The target is a zinc-binding dehydrogenase from Amycolatopsis acidicola, possibly a single domain of it: MRAGQKVGIIGLGGLGQMGTRIAVLQGASVFVAEKKEQIWPLAKELGADGVAGDIAAFAGEQLDVIIDFAGFGTTTAAAIETVRDFGTVVQVGMGRLSAELPTGTLVFKQVTLVGSRSGTVGNIAAVYDLFATGDLTAKISPITFEEIPDALERLRKGDVDGRFVAVYP

The starting binder is a nanobody of 113 residues: QVQLVESGGGLVQPGRSLRLSCAASGYTGNILWAAWYRQAPGKQRELVASIFFDGLTIYADSVKGRFTISRDNGKNTVYLQMNSLKPEDTAVYYCNVNGTDYWGQGTQVTVSS

Structure prediction before any mutation:
């Protein structure tokens, strides 16, 4: 993930909420798909740029990365159909353990489909690393998850030489 | 393995307060995200409040201004201060920490005259 990227997030469970907040703080444009409309205001409070019931609503945005935290198979298939050509779909959720995928679309759009584990502190670090994929790794000061709030506070106050960019390797 | 233990529930009259605690064990790092959910009989579990690594707190509309989520990373503990309780707050309350798949037994909150 890098500043200026367009990111789709499917599902607003705990990992989806963290993924959305991290992407926003890293300067991405974030579009959330969540079926439960009663929690759509949560996407706005996290700083998302849009919310809808299905990721397909954002097909016109040319999403660079879609992260599927729900994992119902239909969500994975919709992500492949929706992501931009040459885009990346990250499968995190395991709502279903198998699914039919649009393999023709996968091939013709040259989509990268990659799996990531969920449900642990290591999974939070893996979500962070996925946001850093393709990022400017050589130019960004490394910080830990424990340091992220402090680093953001220092940047807000102007304490840091230059600016922290919320996009890391 | 991660274990979550909720406590602090009880039977109270409308308008009173309760403070829920969630003890998390099996973690070696900080609490980066925590949330309280609640589930009334016959209803789906709903998000009540969440707290993020950067200090952001988010609340369901039905509890804004009445409930406060907080954490103590030194004790691996998450809290929910519940003020001005209403009968519609009656539910089993569950916490979750760092998006784990593990859930505790919850703590019952009953608000009744």
């Amino acid at each position: 993930m890098r500043a200026g990227q367009k990111v789709g997030i499917i599902g607003l469970g705990g990992l989806g909420q963290m993924g959305t907040r991290i992407a926003v703080l890293q300067g991405a444009s974030v579009f959330v798909a969540e079926k439960k409309e009663q929690i759509w205001p949560l996407a706005k409070e996290l700083g998302a740029d849009g919310v809808a019931g299905d990721i397909a609503a954002f097909a016109g945005e040319q999403l660079d990365v879609i992260i599927d935290f729900a994992g119902f198979g239909t969500t994975t298939a919709a992500a492949i159909e929706t992501v931009r050509d040459f885009g990346t779909v990250v499968q995190v959720g395991m709502g279903r353990l198998s699914a039919e995928l649009p393999t023709g679309t996968l091939v013709f759009k040259q989509v990268t489909l990659v799996g990531s584990r969920s449900g642990t502190v290591g999974n939070i670090a893996a979500v962070y690393d996925l946001f850093a994929t393709g990022d400017l790794t050589a130019k960004i000061s490394p910080i830990t998850f424990e340091e992220i709030p402090d680093a953001l506070e220092r940047l807000r106050k102007g304490d840091v030489d230059g600016r922290f960019v919320a996009v890391y390797p | 393995q991660v274990q979550l233990v909720e406590s602090g529930g009880g039977l109270v009259q409308p308008g009173r307060s309760l403070r829920l605690s969630c003890a998390a064990s099996g973690y070696t790092g900080n609490i980066l995200w925590a949330a309280w959910y609640r589930q009334a009989p016959g209803k789906q579990r709903e998000l009540v409040a969440s707290i993020f690594f950067d200090g952001l707190t988010i609340y369901a509309d039905s509890v804004k201004g009445r409930f406060t989520i907080s954490r103590d990373n030194g004790k691996n503990t998450v809290y929910l201060q519940m003020n001005s309780l209403k009968p519609e707050d009656t539910a089993v309350y569950y916490c979750n920490v760092n998006g784990t798949d593990y859930w505790g037994q919850g703590t019952q909150v009953t608000v009744s005259s």

The site is mostly helical. The binder's CDR2 loop (F52, F53, D54, L56 and I58) covers target residues Q17, R21, I22, L25, L42, E45 and L46, with binder D54 forming a salt bridge to target R21. In CDR1, binder W33 lies against target G14, Q17 and M18 and hydrogen-bonds to Q17. Binder Y27 meets target V121, while binder L32 and the CDR3 residue N98 meet target I124.

Every structure and binding effect described here is computed, not measured. Residues are numbered sequentially along each chain, without an antibody numbering scheme. Replacements are always in the binder, and each variant is built on and compared with the parent, the best design up to that point.

What does T100Y do in CDR3?

Prediction: binding is essentially unchanged. The threonine only grazes target G119, whereas the tyrosine reaches target T120 and N123 as the binder repositions. The added contact brings no clear benefit, and the starting design remains the parent.

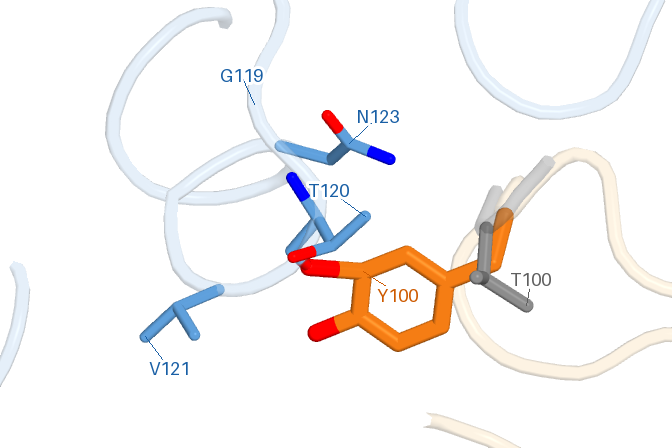
T100Y near target G119, T120, V121 and N123, with the old side chain in gray, the new one in orange and target residues in blue. Dashes in these pictures mark polar contacts in a single prediction; only those that persist from model to model count as bonds in the text.

How does Y27W fare in CDR1?

Prediction: there is no appreciable gain or loss. The tyrosine rests against target V121, while the tryptophan finds no lasting partner. That contact appears dispensable, and the parent stays.

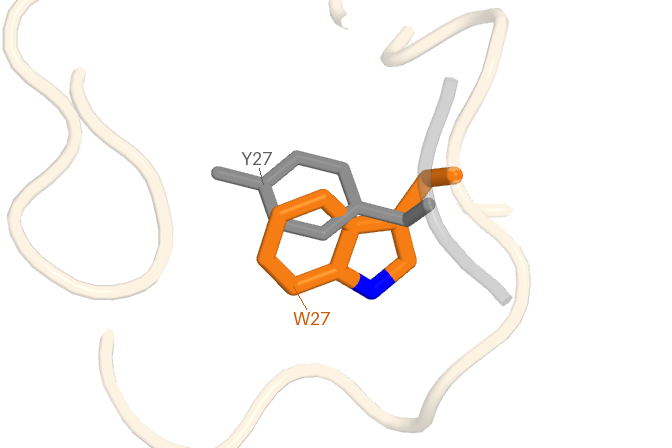
Y27W, with the old binder overlaid on the new pose and no target residue close enough to draw.

What follows from S50K in CDR2?

Prediction: the modelled interaction gets much weaker. The small serine sits just within reach of target Q17. With lysine, the binder cannot be placed reliably, perhaps because a long, charged side chain has no room here.

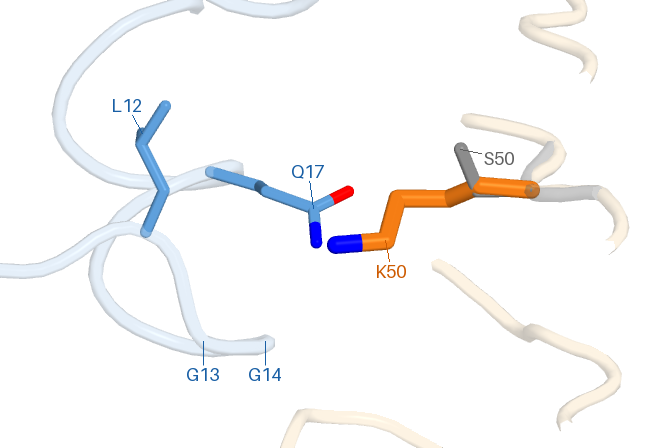
S50K overlaid on the earlier design's pose, with target L12, G13, G14 and Q17.

What happens with I58N in CDR2?

Prediction: a large loss. The isoleucine lies against target L42, E45 and L46, and the asparagine variant has no dependable binding position. A polar amide is probably a poor partner for the target's leucines.

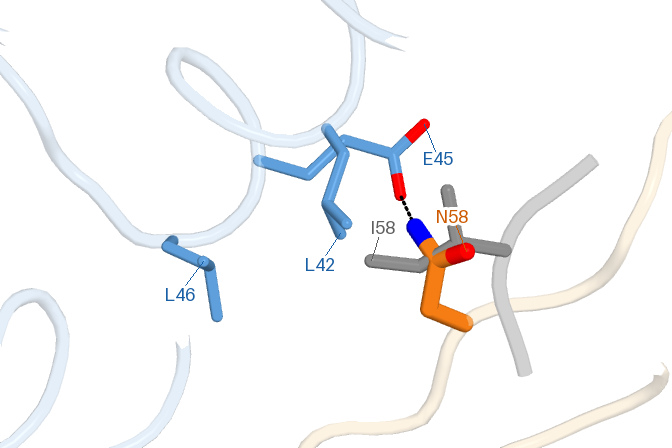
I58N beside target L42, E45 and L46.

How does F53M affect binding?

Prediction: it impairs binding. The phenylalanine covers target I22 and L25, and with methionine the placement becomes uncertain. Both are hydrophobic, so the broad, rigid ring may fit this patch better than a flexible chain.

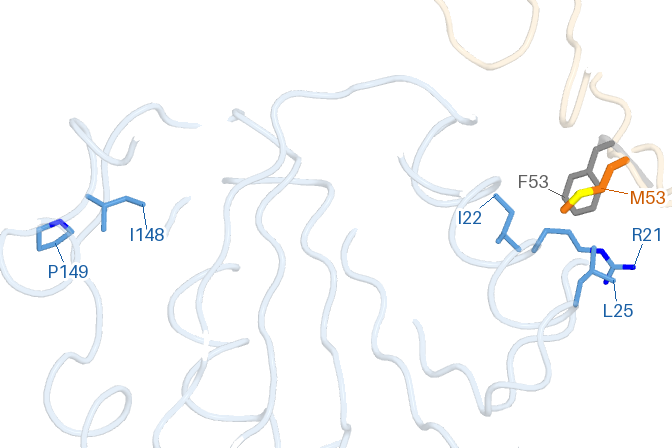
F53M with target R21, I22, L25, I148 and P149.

What is the effect of N98T in CDR3?

Prediction: the modelled interaction gets weaker. The asparagine touches target I124, while the threonine variant yields no trustworthy arrangement. Branching next to the backbone might disturb the loop, but the contacts do not establish a cause.

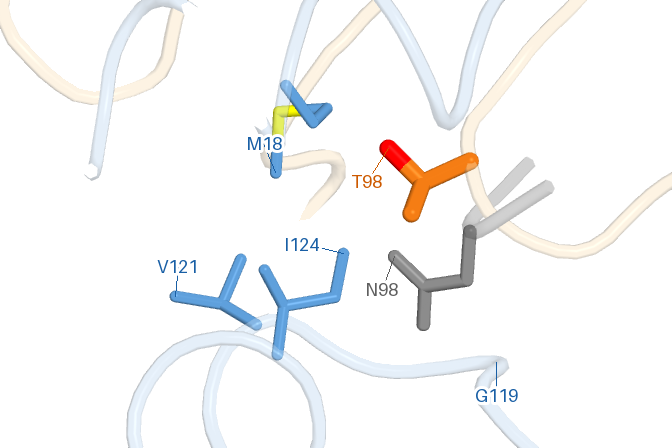
N98T with target M18, G119, V121 and I124.

What about D101S, further along CDR3?

Prediction: binding stays about level. The aspartate only brushes target G119, and the serine has no persistent contact. Binder N98 also loses touch with target I124 at no evident cost, so that contact alone may not explain the N98T result. The parent is unchanged.

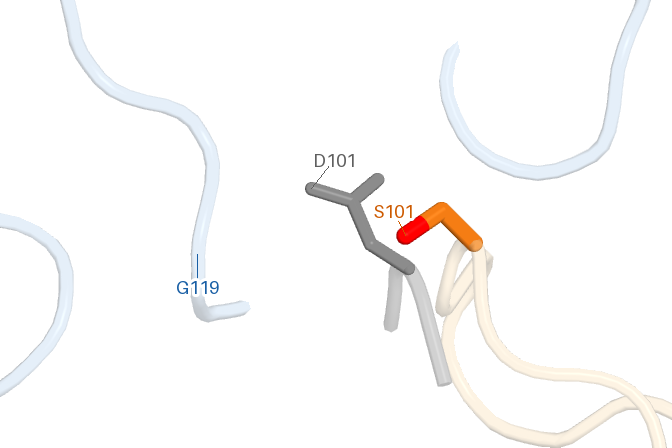
D101S near target G119.

How does F52D+D101K compare with the parent?

Prediction: the pair is expected to impair binding severely. Binder F52 sits against target Q17, R21 and L46, whereas D101 is peripheral. The variant has no reliable docked position. Exchanging a well-surrounded ring for a charge is the likelier cause, even with target R21 nearby, but the two effects are not separated.

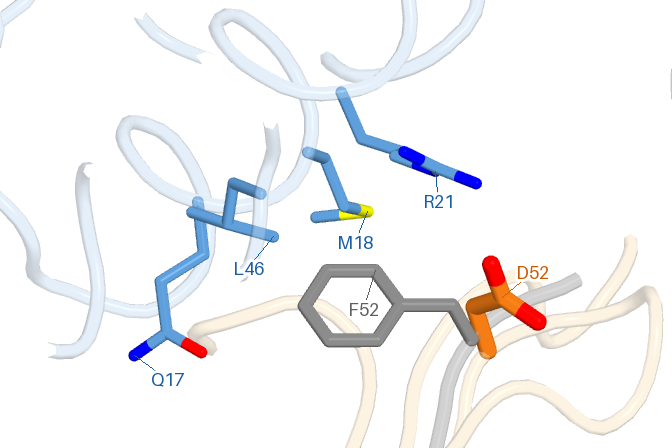
F52D overlaid on the earlier design's pose, with target Q17, M18, R21 and L46.

What does I58G do?

Prediction: another large loss. Glycine removes the side chain that meets target L42, E45 and L46, and the model no longer settles on a placement. Together with I58N, this suggests that position 58 needs nonpolar bulk.

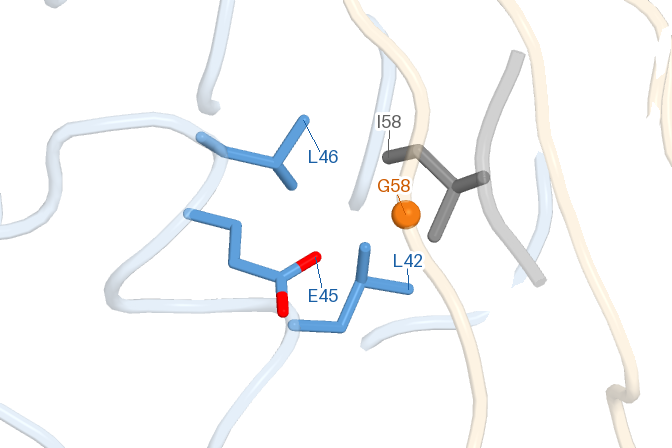
I58G beside target L42, E45 and L46.

What happens with F52L?

Prediction: the modelled interaction gets much stronger. Leucine keeps the ring's contacts with target R21 and L46 but gives up Q17. The binder resettles, bringing its F53 and D54 against target R21 and its L56 against target L46. A smaller hydrophobic residue may let the whole loop sit more snugly. This variant becomes the parent.

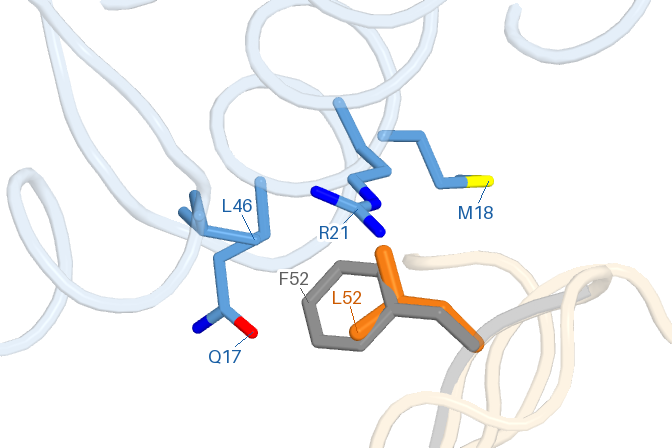
F52L with target Q17, M18, R21 and L46, the old binder overlaid on the new pose.

How does G99D+T100Y fare in CDR3?

Prediction: a gain. The glycine only skims target M18 and N123. With the binder slightly repositioned, the aspartate nestles against target G14 and L15 and hydrogen-bonds to their backbone. These residues begin a helix, where free backbone NH groups typically welcome a carboxylate. Binder Y100 meets target T120, where the threonine had no regular partner.

T100Y alone was neutral in the starting design, which points toward the aspartate without isolating it. Both replacements are carried forward.

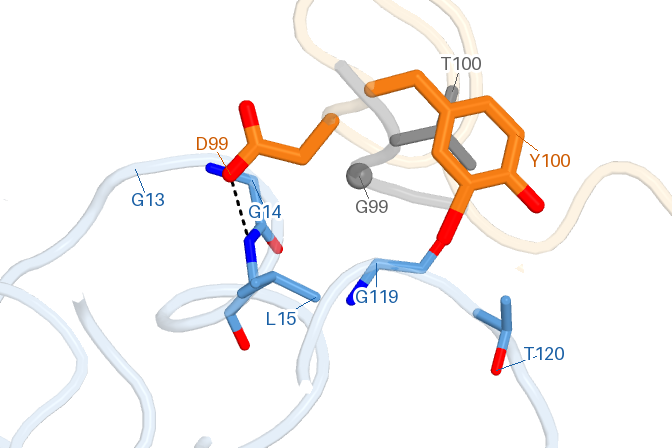
G99D+T100Y with target G13, G14, L15, G119 and T120.

What comes of N30S in CDR1?

Prediction: little changes in binding. Neither side chain stays in touch with the target. A change in seating brings binder L32 to target F145 and binder F53 to target M18, without a net advantage, so the parent keeps N30.

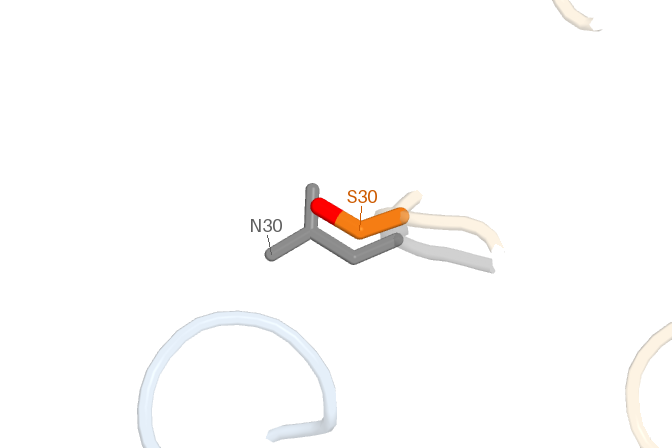
N30S, with the old binder overlaid on the new pose and no target residue close enough to draw.

What is the effect of I58L?

Prediction: it improves binding. In this parent the isoleucine touches target L42 and L46, while leucine meets Q17, E45 and L46. The binder adjusts, and its Y100 reaches target V121. Leucine preserves the nonpolar bulk that asparagine and glycine lack, and branching farther from the backbone may give a better fit. The variant becomes the parent.

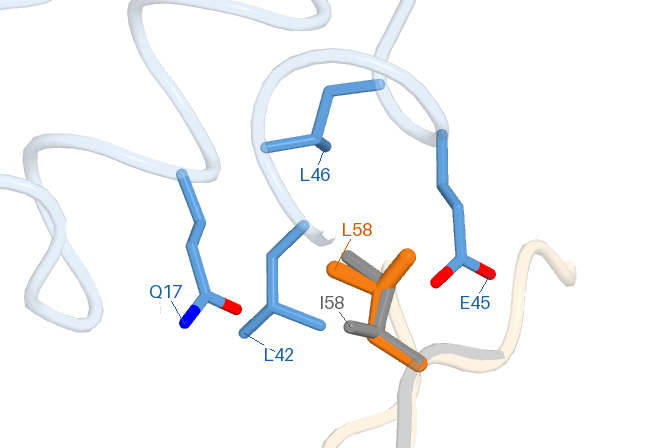
I58L with target Q17, L42, E45 and L46, the old binder overlaid on the new pose.

How does L52Y+L56A compare?

Prediction: the modelled interaction weakens sharply. In the parent, both leucines lie against target R21 and L46, and binder L52 also reaches target Q17. The variant cannot be positioned with any certainty. Tyrosine may crowd the site while alanine leaves a gap, but neither can be blamed individually.

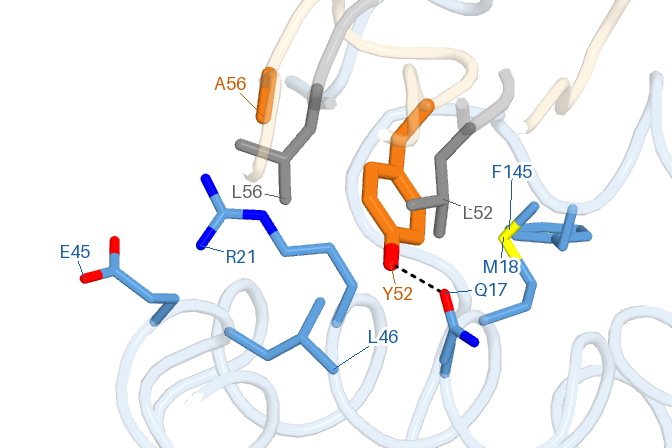
L52Y+L56A with target Q17, M18, R21, E45, L46 and F145.

What does L56R do?

Prediction: a large loss. The arginine still touches target R21 and adds a hydrogen bond to the backbone of target E45, but it gives up the leucine's contact with target L46 and puts a positive charge beside R21. Repulsion and lost hydrophobic contact probably outweigh the new bond. As the binder moves, its F53 meets target M18 and its L58 meets target L42, which does not rescue the variant.

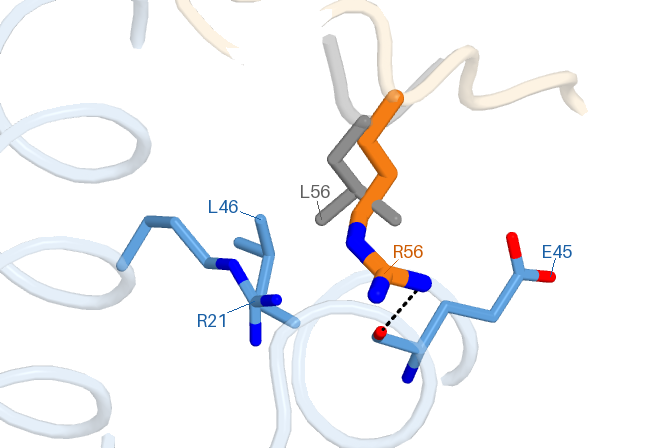
L56R beside target R21, E45 and L46.

What happens on restoring threonine with Y100T?

Prediction: binding is about the same. The tyrosine lies along target T120, V121 and I124, whereas the threonine holds none of these contacts in the repositioned binder. The ring therefore seems to add little, which supports D99 as the main source of the gain from G99D+T100Y. With no improvement, the parent retains Y100.

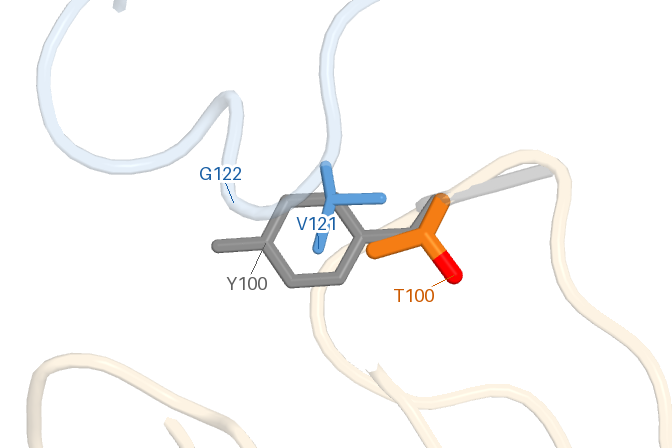
Y100T with target V121 and G122, the old binder overlaid on the new pose.

How does I51L+Y59I fare in CDR2?

Prediction: no clear difference. Position 51 stays out of regular contact, and position 59 goes from grazing target L42 to grazing L42 and E45. The binder tilts enough for its F53 to reach target L152 and its L58 to reach L42, while its Y100 leaves target V121. Neither replacement is kept.

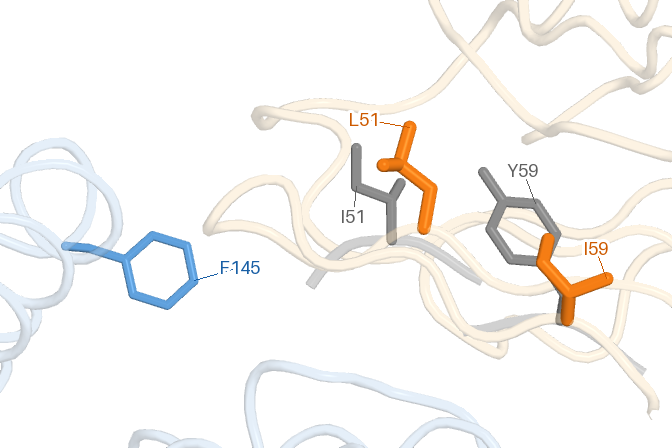
I51L+Y59I with target F145.

What follows from restoring phenylalanine with L52F?

Prediction: binding is strongly impaired. The ring keeps the leucine's contacts with target Q17, R21 and L46 and adds M18. However, the binder is displaced: its F53 leaves target R21 and reaches L152, and its L58 picks up target L42. This mirrors F52L and suggests that the ring's bulk hinders the loop's seating, despite touching more of the target.

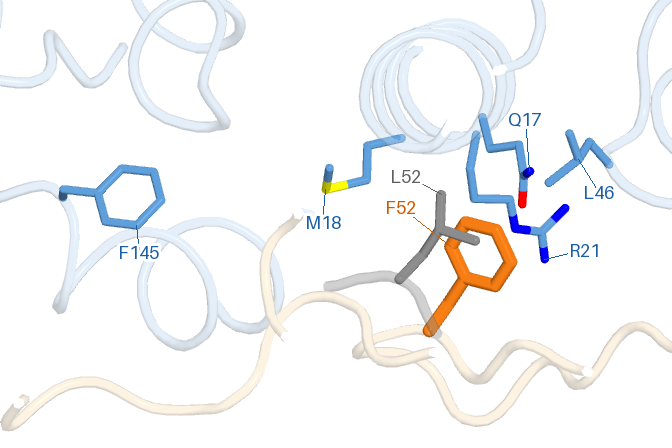
L52F with target Q17, M18, R21, L46 and F145.

The best design overall carries F52L+I58L+G99D+T100Y, with a large predicted gain over the start and a confidently modelled interface: QVQLVESGGGLVQPGRSLRLSCAASGYTGNILWAAWYRQAPGKQRELVASILFDGLTLYADSVKGRFTISRDNGKNTVYLQMNSLKPEDTAVYYCNVNDYDYWGQGTQVTVSS

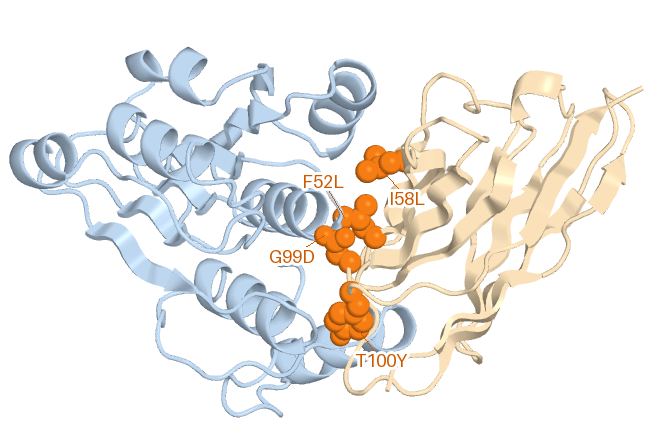
The whole final complex, with the target in pale blue, the binder in pale orange and the side chains that differ from the start as orange spheres.

For this target, the predictions favor a closely fitted, largely hydrophobic CDR2 over the helical surface around R21 and L46. Leucine is the best residue tried at binder positions 52 and 58, with the largest gain at 52. Binder 56 also suits leucine, and 53 prefers phenylalanine to methionine against target I22 and L25. In CDR3, they favor keeping N98 and placing an aspartate at 99, where it can bond to the backbone of target G14 and L15.

The final model also has binder W33 and S50 hydrogen-bonding to target Q17, and salt bridges from binder D54 to target R21 and from framework K64 to target E45. Of these binder residues, only S50 was varied. The replacements tried at binder 27, 30, 51, 59 and 100, along with D101S, make little predicted difference.

The predictions argue against lysine at binder 50, an aromatic ring at 52, a positive charge at 56 beside target R21, and asparagine or glycine at 58. They favor side chains of the right size and shape over those that simply touch more of the target.